Researcher: The target is a four-helix bundle copper-binding protein from Bacteroidota.

Target sequence: MNREACIEACLACVKTCEACVTNCVTKSGHEMDRTKCIQLCRDCAEVCTTCARLCARDSDFALDMCRMCAEVCKACAEECEKHATHGDEVCARCAEACQYCAEVCENMAVAA

Starting minibinder: NEEARRLLEEKDEVLEEIKEMVRSEFDPKRAMKIVRKAYRAYLKLEVAGVPEYERLEREIDEFVEWIKSQ

A model of the two together, with the target as the first chain:
């Protein structure tokens, strides 16, 4: 059981998602619509925060939370990728952190 | 241990790619790919608790500043 890796990946994801929200809000132009990216990053930060806390306290619900967290992180990463391909390095780092967090959470949830 | 050794090797690889990019003619697409690869290596080190992640983070930040200056 690799709860420590899950905790650390989730916290990294929170950090990059919050940075991504600020980045997207600060870019007030209309070159690309960032509404969905903001929404998903805020959701991802909430879910990853909860996941880290449940993992840290060895909650009976930590694995269920990891499964949910993986799904939200995948959706967030996919949305951030749209902006990363246009050269937004903040979104690129967020996409990497979310994708990696999803991988870590899935690996932990594999246990029977 | 073996996991830490492998992660440190990955760090060394991306640091070399950063050096090569800085010495080469600037290519924004290649530079972004290196940033993403380096950040993934950083995440693995940080998640595993391998302290060299701090140095890699600084190197990535410096590389990003170099990219912005191009």
């Amino acid at each position: 059981m690799n709860r420590e890796a899950c905790i650390e990946a989730c916290l990294a994801c929170v950090k990059t998602c919050e940075a991504c929200v600020t980045n997207c809000v600060t870019k007030s132009g209309h070159e690309m619509d960032r509404t969905k990216c903001i929404q998903l990053c805020r959701d991802c930060a909430e879910v990853c925060t909860t996941c880290a806390r449940l993992c840290a306290r060895d909650s009976d619900f930590a694995l269920d939370m990891c499964r949910m967290c993986a799904e939200v992180c995948k959706a967030c990463a996919e949305e951030c990728e749209k902006h990363a391909t246009h050269g937004d390095e903040v979104c690129a780092r967020c996409a990497e952190a979310c994708q990696y967090c999803a991988e870590v959470c899935e690996n932990m949830a594999v246990a029977a | 241990n073996e996991e830490a050794r492998r992660l440190l090797e990955e760090k060394d690889e991306v640091l070399e790619e950063i050096k090569e990019m800085v010495r080469s003619e600037f290519d924004p697409k290649r530079a972004m790919k290196i940033v993403r690869k380096a950040y993934r290596a950083y995440l693995k080190l940080e998640v595993a608790g391998v302290p060299e992640y701090e140095r890699l983070e600084r190197e990535i930040d410096e590389f990003v500043e170099w990219i912005k200056s191009q």

Modeller: All structures and effects on binding here are computed predictions, not measurements.

Researcher: What does p.Arg40Leu do in the binder's second helix?

Modeller: It is predicted to impair binding, so the starting sequence remains the working design. Arg40 forms salt bridges with target Glu96 and Glu103 and rests against Tyr100. Leucine cannot pair with those acids, which may be why the mutant has no reliable placement on the target.

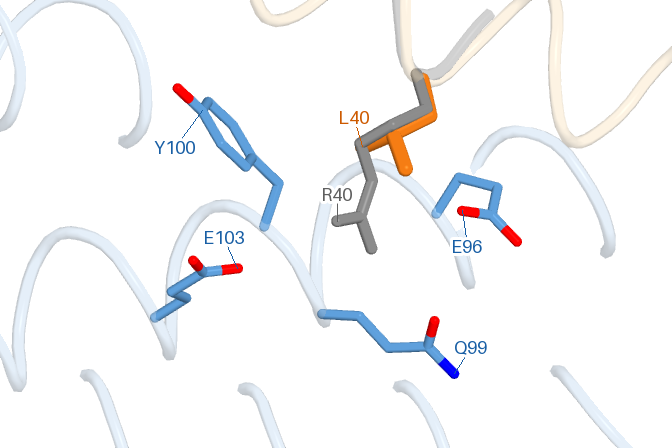
Binder p.Arg40Leu, with the old side chain gray, the new one orange, and target Glu96, Gln99, Tyr100 and Glu103 blue. In every panel, a dashed line is a polar contact in that particular model; the description keeps to bonds found in a majority of the models.

Researcher: And p.Tyr42Asp, on the same helix?

Modeller: This replacement is predicted to impair binding severely and is dropped. Tyr42 only grazes target Lys15, yet with aspartate the binding arrangement becomes uncertain. So slight a contact does not explain the loss; perhaps the ring supports the binder's own fold.

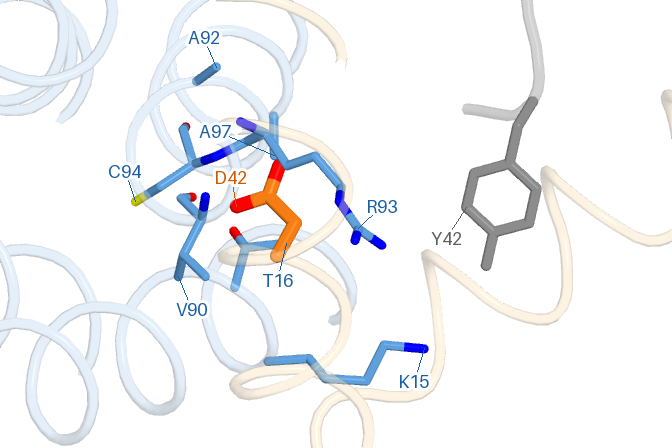
Binder p.Tyr42Asp, overlaid on the earlier pose, with target Lys15, Thr16 and Arg93.

Researcher: What about its neighbour, p.Leu43Phe?

Modeller: Phenylalanine is predicted to improve binding and enters the working design. Leucine touches target Ala97 and Tyr100, whereas the ring reaches Ala12, Thr16, Arg93, Glu96 and Ala97, apparently filling the space between target helices better. Elsewhere, binder Glu57 gains a salt bridge to target Arg93, and binder Glu46 no longer sits close to the like-charged target Glu8, though binder Arg36 and Tyr39 lose some packing.

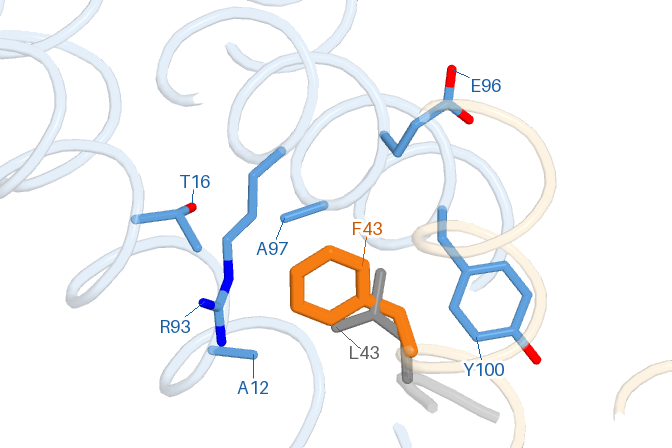
Binder p.Leu43Phe among target Ala12, Thr16, Arg93, Glu96, Ala97 and Tyr100.

Researcher: How does p.Glu59Ile fare, in the third helix?

Modeller: Predicted binding is essentially unchanged, and glutamate stays. Neither side chain keeps a lasting contact with the target.

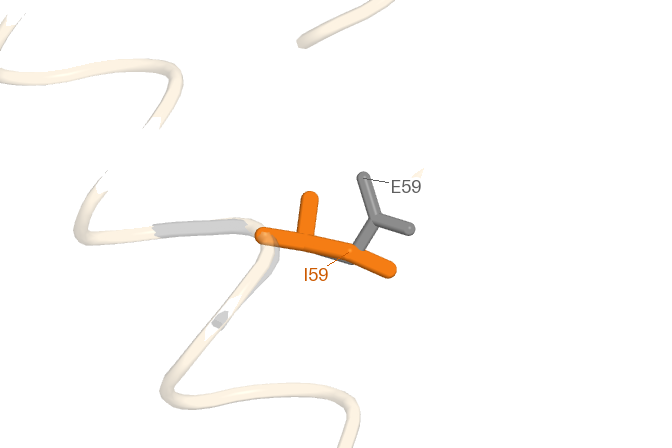
Binder p.Glu59Ile, with no target residue near enough to draw.

Researcher: Back on the second helix, what about p.Arg36Asn?

Modeller: It is predicted to impair binding greatly, so Arg36 stays. Arginine lies against target Glu81 and Glu96 and forms salt bridges with both. Short, neutral asparagine probably cannot replace those links, and the mutant finds no dependable pose.

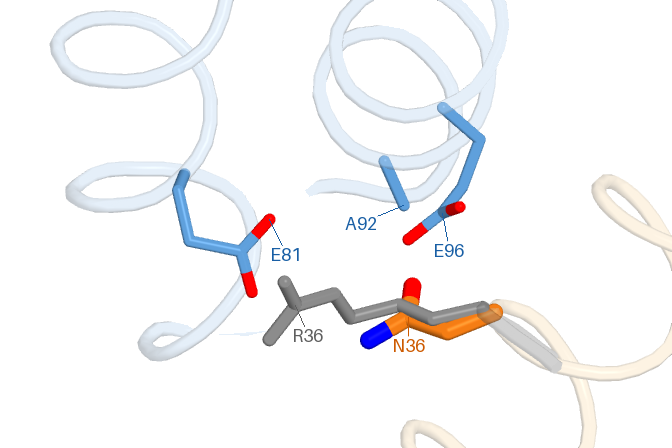
Binder p.Arg36Asn with target Glu81, Ala92 and Glu96.

Researcher: And p.Arg36His?

Modeller: Histidine is predicted to impair binding too, though less, and is not kept. It hydrogen-bonds to target Glu81 and Glu96 and touches Ala92. Being mostly uncharged, it likely offers these acids less attraction than arginine's salt bridges do.

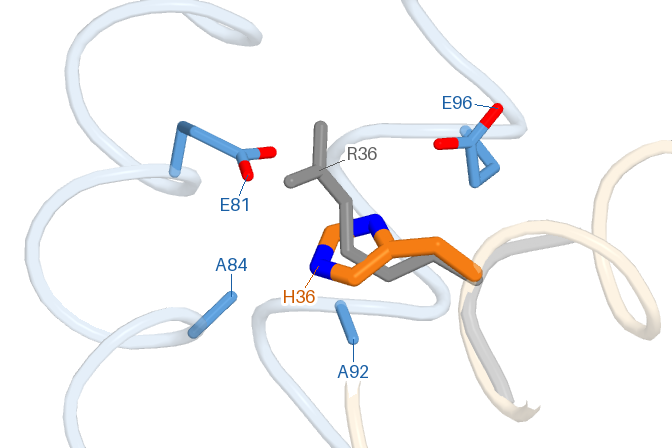
Binder p.Arg36His with target Glu81, Ala84, Ala92 and Glu96.

Researcher: What happens with p.Lys29Glu and p.Asp61Glu together?

Modeller: The pair is predicted to improve binding, and both join the working design. Position 29, in the second helix, has no persistent target contact before or after. In the third helix, Asp61 has none at this stage, while the longer Glu61 just brushes target Arg93. That reach toward a positive charge may help, but neither replacement can be credited alone.

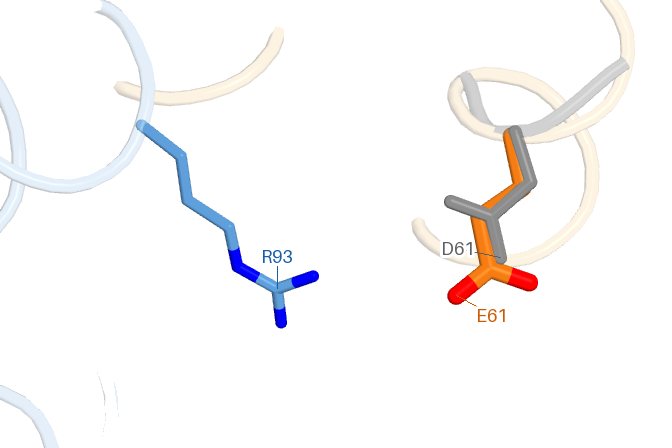
Binder p.Asp61Glu beside target Arg93.

Researcher: What does p.Glu46Asp do in the second helix?

Modeller: Shortening this acid is predicted to impair binding sharply, so glutamate remains. Glu46 merely skims target Ala12, yet the mutant cannot be placed with confidence. The contacts leave this result unexplained.

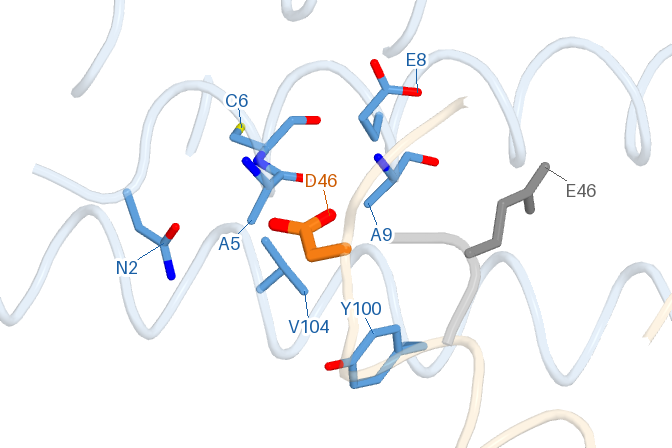
Binder p.Glu46Asp, overlaid on the earlier pose, with target Ala5, Glu8, Ala9 and Tyr100.

Researcher: And p.Val64Arg, in the third helix?

Modeller: This mutant is predicted to impair binding heavily and is set aside. Valine rests on target Glu89. Arginine keeps that contact and adds a salt bridge, while binder Arg36 gains contact with target Ala92. Those gains do not account for the outcome; possibly the long, charged side chain is costly to accommodate.

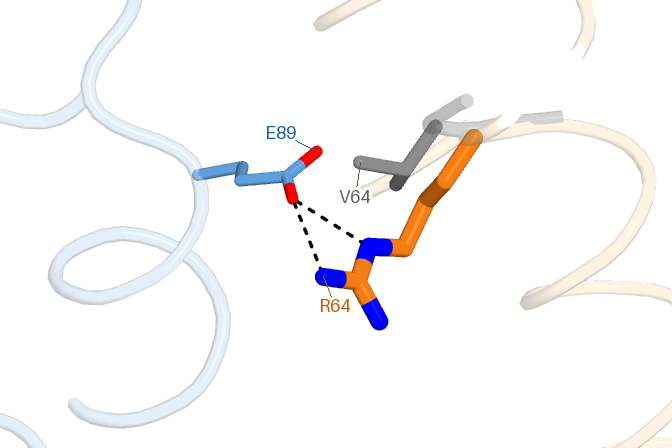
Binder p.Val64Arg beside target Glu89.

Researcher: How about p.Leu7Ala with p.Phe43Leu?

Modeller: Together they are predicted to impair binding greatly, and neither is retained. Position 7, in the first helix, makes no steady target contact either way. Leucine at 43 gives up target Ala12, Thr16 and Arg93 and picks up Tyr100; binder Arg40 also gains a salt bridge to target Glu96. Losing the ring plausibly hurts, but alanine may also loosen the binder's own packing.

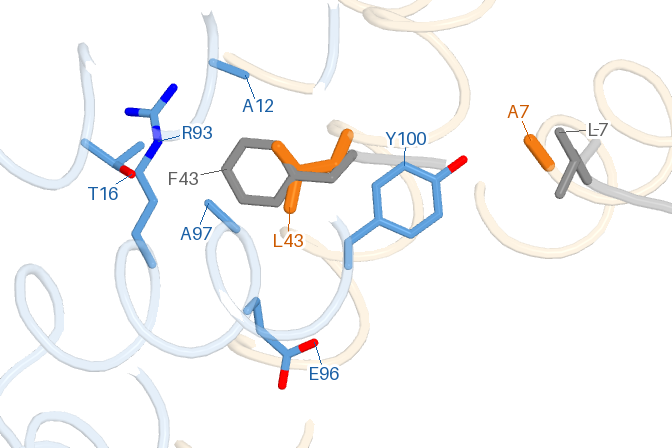
Binder p.Phe43Leu and p.Leu7Ala, with target Ala12, Thr16, Arg93, Glu96, Ala97 and Tyr100.

Researcher: What about p.Arg40Leu with p.Lys44Arg, both on the second helix?

Modeller: The combination is predicted to impair binding severely, leaving the working design as it is. Binder Arg40 and Lys44 both lie against target Tyr100, and Arg40 pairs with target Glu103. The mutant has no trustworthy pose. Losing the charge at 40 is a plausible cause, but the effect of Arg44 cannot be separated out.

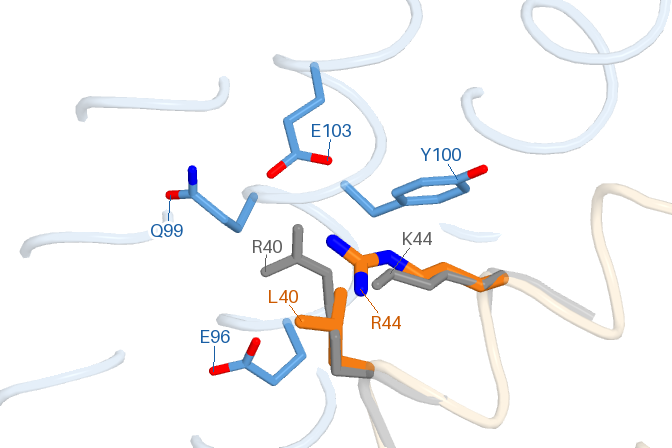
Binder p.Arg40Leu and p.Lys44Arg with target Glu96, Gln99, Tyr100 and Glu103.

Researcher: How does p.Arg36Lys compare with the working design?

Modeller: Lysine is predicted to impair binding, so arginine stays. It still touches target Glu81 and Glu96 but forms a salt bridge only with Glu81. Positive charge alone seems insufficient: arginine's broad guanidinium group can engage both acids.

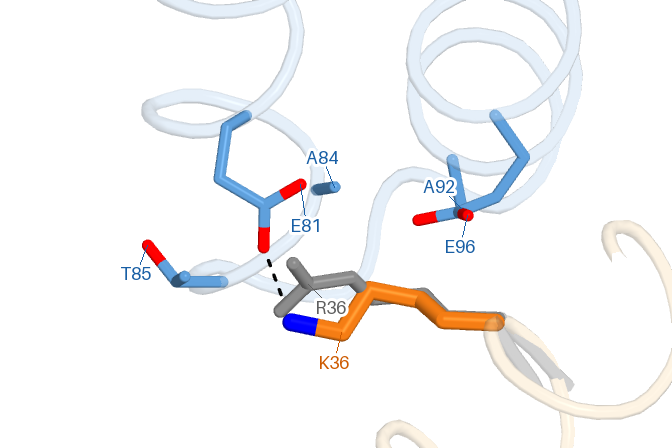
Binder p.Arg36Lys with target Glu81, Ala84, Thr85, Ala92 and Glu96.

Researcher: And p.Met32Thr with p.Arg36His?

Modeller: These replacements are predicted to impair binding greatly, and both are dropped. Met32, on the second helix, lies against Gly87 in a target loop, whereas threonine scarcely reaches target Ala84. His36 trades arginine's salt bridges for a hydrogen bond to target Glu96. Both losses may contribute.

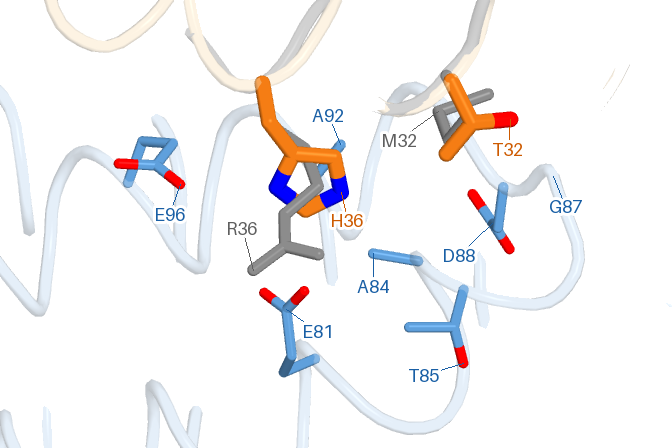
Binder p.Met32Thr and p.Arg36His with target Glu81, Ala84, Gly87, Ala92 and Glu96.

Researcher: Further along that helix, what does p.Val47Tyr do?

Modeller: It is predicted to impair binding drastically, and valine is kept. Val47 nestles against target Ala5, Ala9 and Tyr100. With tyrosine no convincing complex emerges, suggesting that the ring is too bulky for this patch.

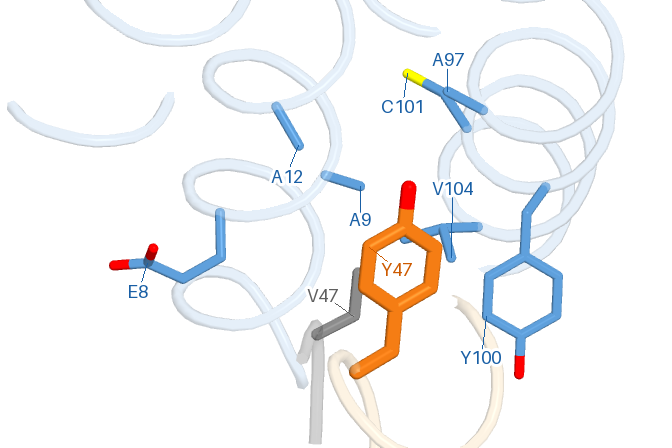
Binder p.Val47Tyr with target Glu8, Ala9, Ala12, Tyr100 and Val104.

Researcher: And p.Tyr39Trp, midway along the helix?

Modeller: Tryptophan is predicted to improve binding and becomes part of the working design. Both rings lie against target Arg93 and Glu96, but the larger indole may cover their side chains more fully. Binder Glu61 also gains a salt bridge to target Arg93, which could contribute.

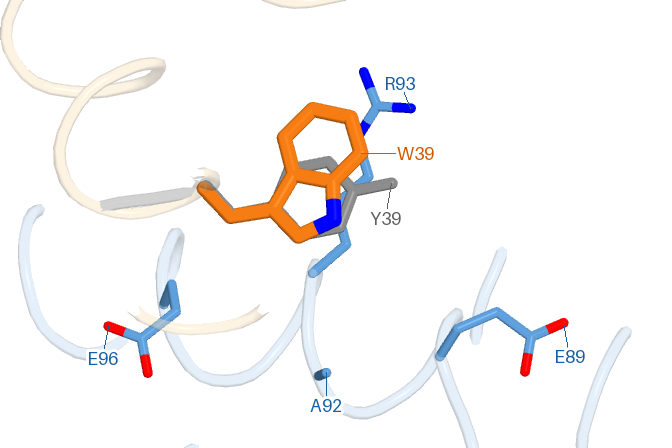
Binder p.Tyr39Trp with target Glu89, Ala92, Arg93 and Glu96.

Researcher: What about p.Phe43Asn?

Modeller: This replacement is predicted to impair binding, so phenylalanine remains. Asparagine hydrogen-bonds to the backbone of target Glu96 and touches Ala97 and Tyr100, but loses Ala12, Thr16 and Arg93. A polar link apparently cannot make up for the ring's broad packing.

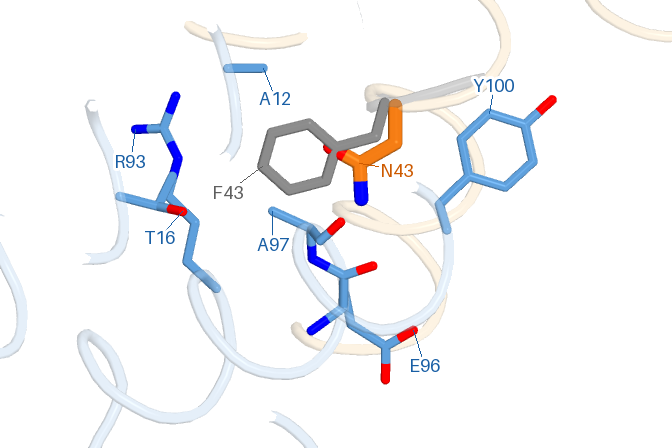
Binder p.Phe43Asn among target Ala12, Thr16, Arg93, Glu96, Ala97 and Tyr100.

Researcher: Which design comes out best overall?

Modeller: The one carrying p.Lys29Glu, p.Tyr39Trp, p.Leu43Phe and p.Asp61Glu. Together these are predicted to improve binding greatly over the start, and the interface is modelled with confidence.

Final sequence: NEEARRLLEEKDEVLEEIKEMVRSEFDPERAMKIVRKAWRAYFKLEVAGVPEYERLEREIEEFVEWIKSQ

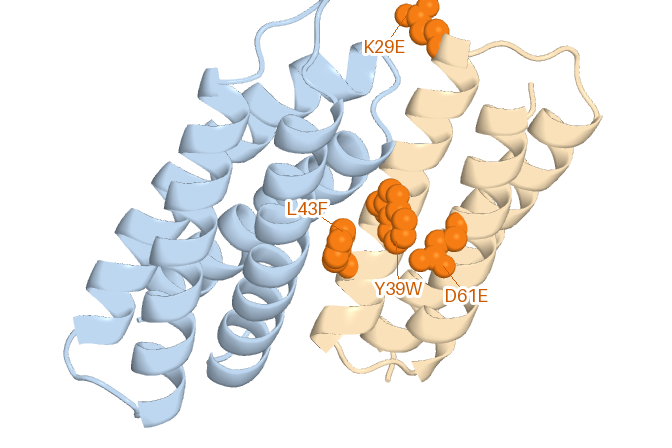
The whole final complex, with the target pale blue, the binder pale orange, and side chains that differ from the start as orange spheres.

Researcher: So what does this target want from a binder?

Modeller: The predictions favor an interface carried by the binder's second helix, with aromatic rings at its centre: tryptophan at 39 against target Arg93 and Glu96, and phenylalanine at 43 reaching across to target Ala12 and Thr16. On one side, they favor arginine at 36 to bridge target Glu81 and Glu96, with binder Met32 resting on target Gly87 and Glu89. On the other, compact valine at 47 suits target Ala5, Ala9 and Tyr100, a ring that binder Lys44 also touches. Arginine is preferred to leucine at 40, although it is not among the final contacts.

The third helix adds complementary charges: binder Glu57 and Glu61 pair with target Arg93, and binder Lys68 with target Glu89, against which the small, nonpolar binder Val64 sits.

The predictions argue against lysine, histidine or asparagine at 36, smaller side chains at 43, tyrosine at 47 and arginine at 64, despite its extra salt bridge. They also disfavor aspartate in place of binder Tyr42 or Glu46, so a residue that hardly meets the target is not necessarily free to change.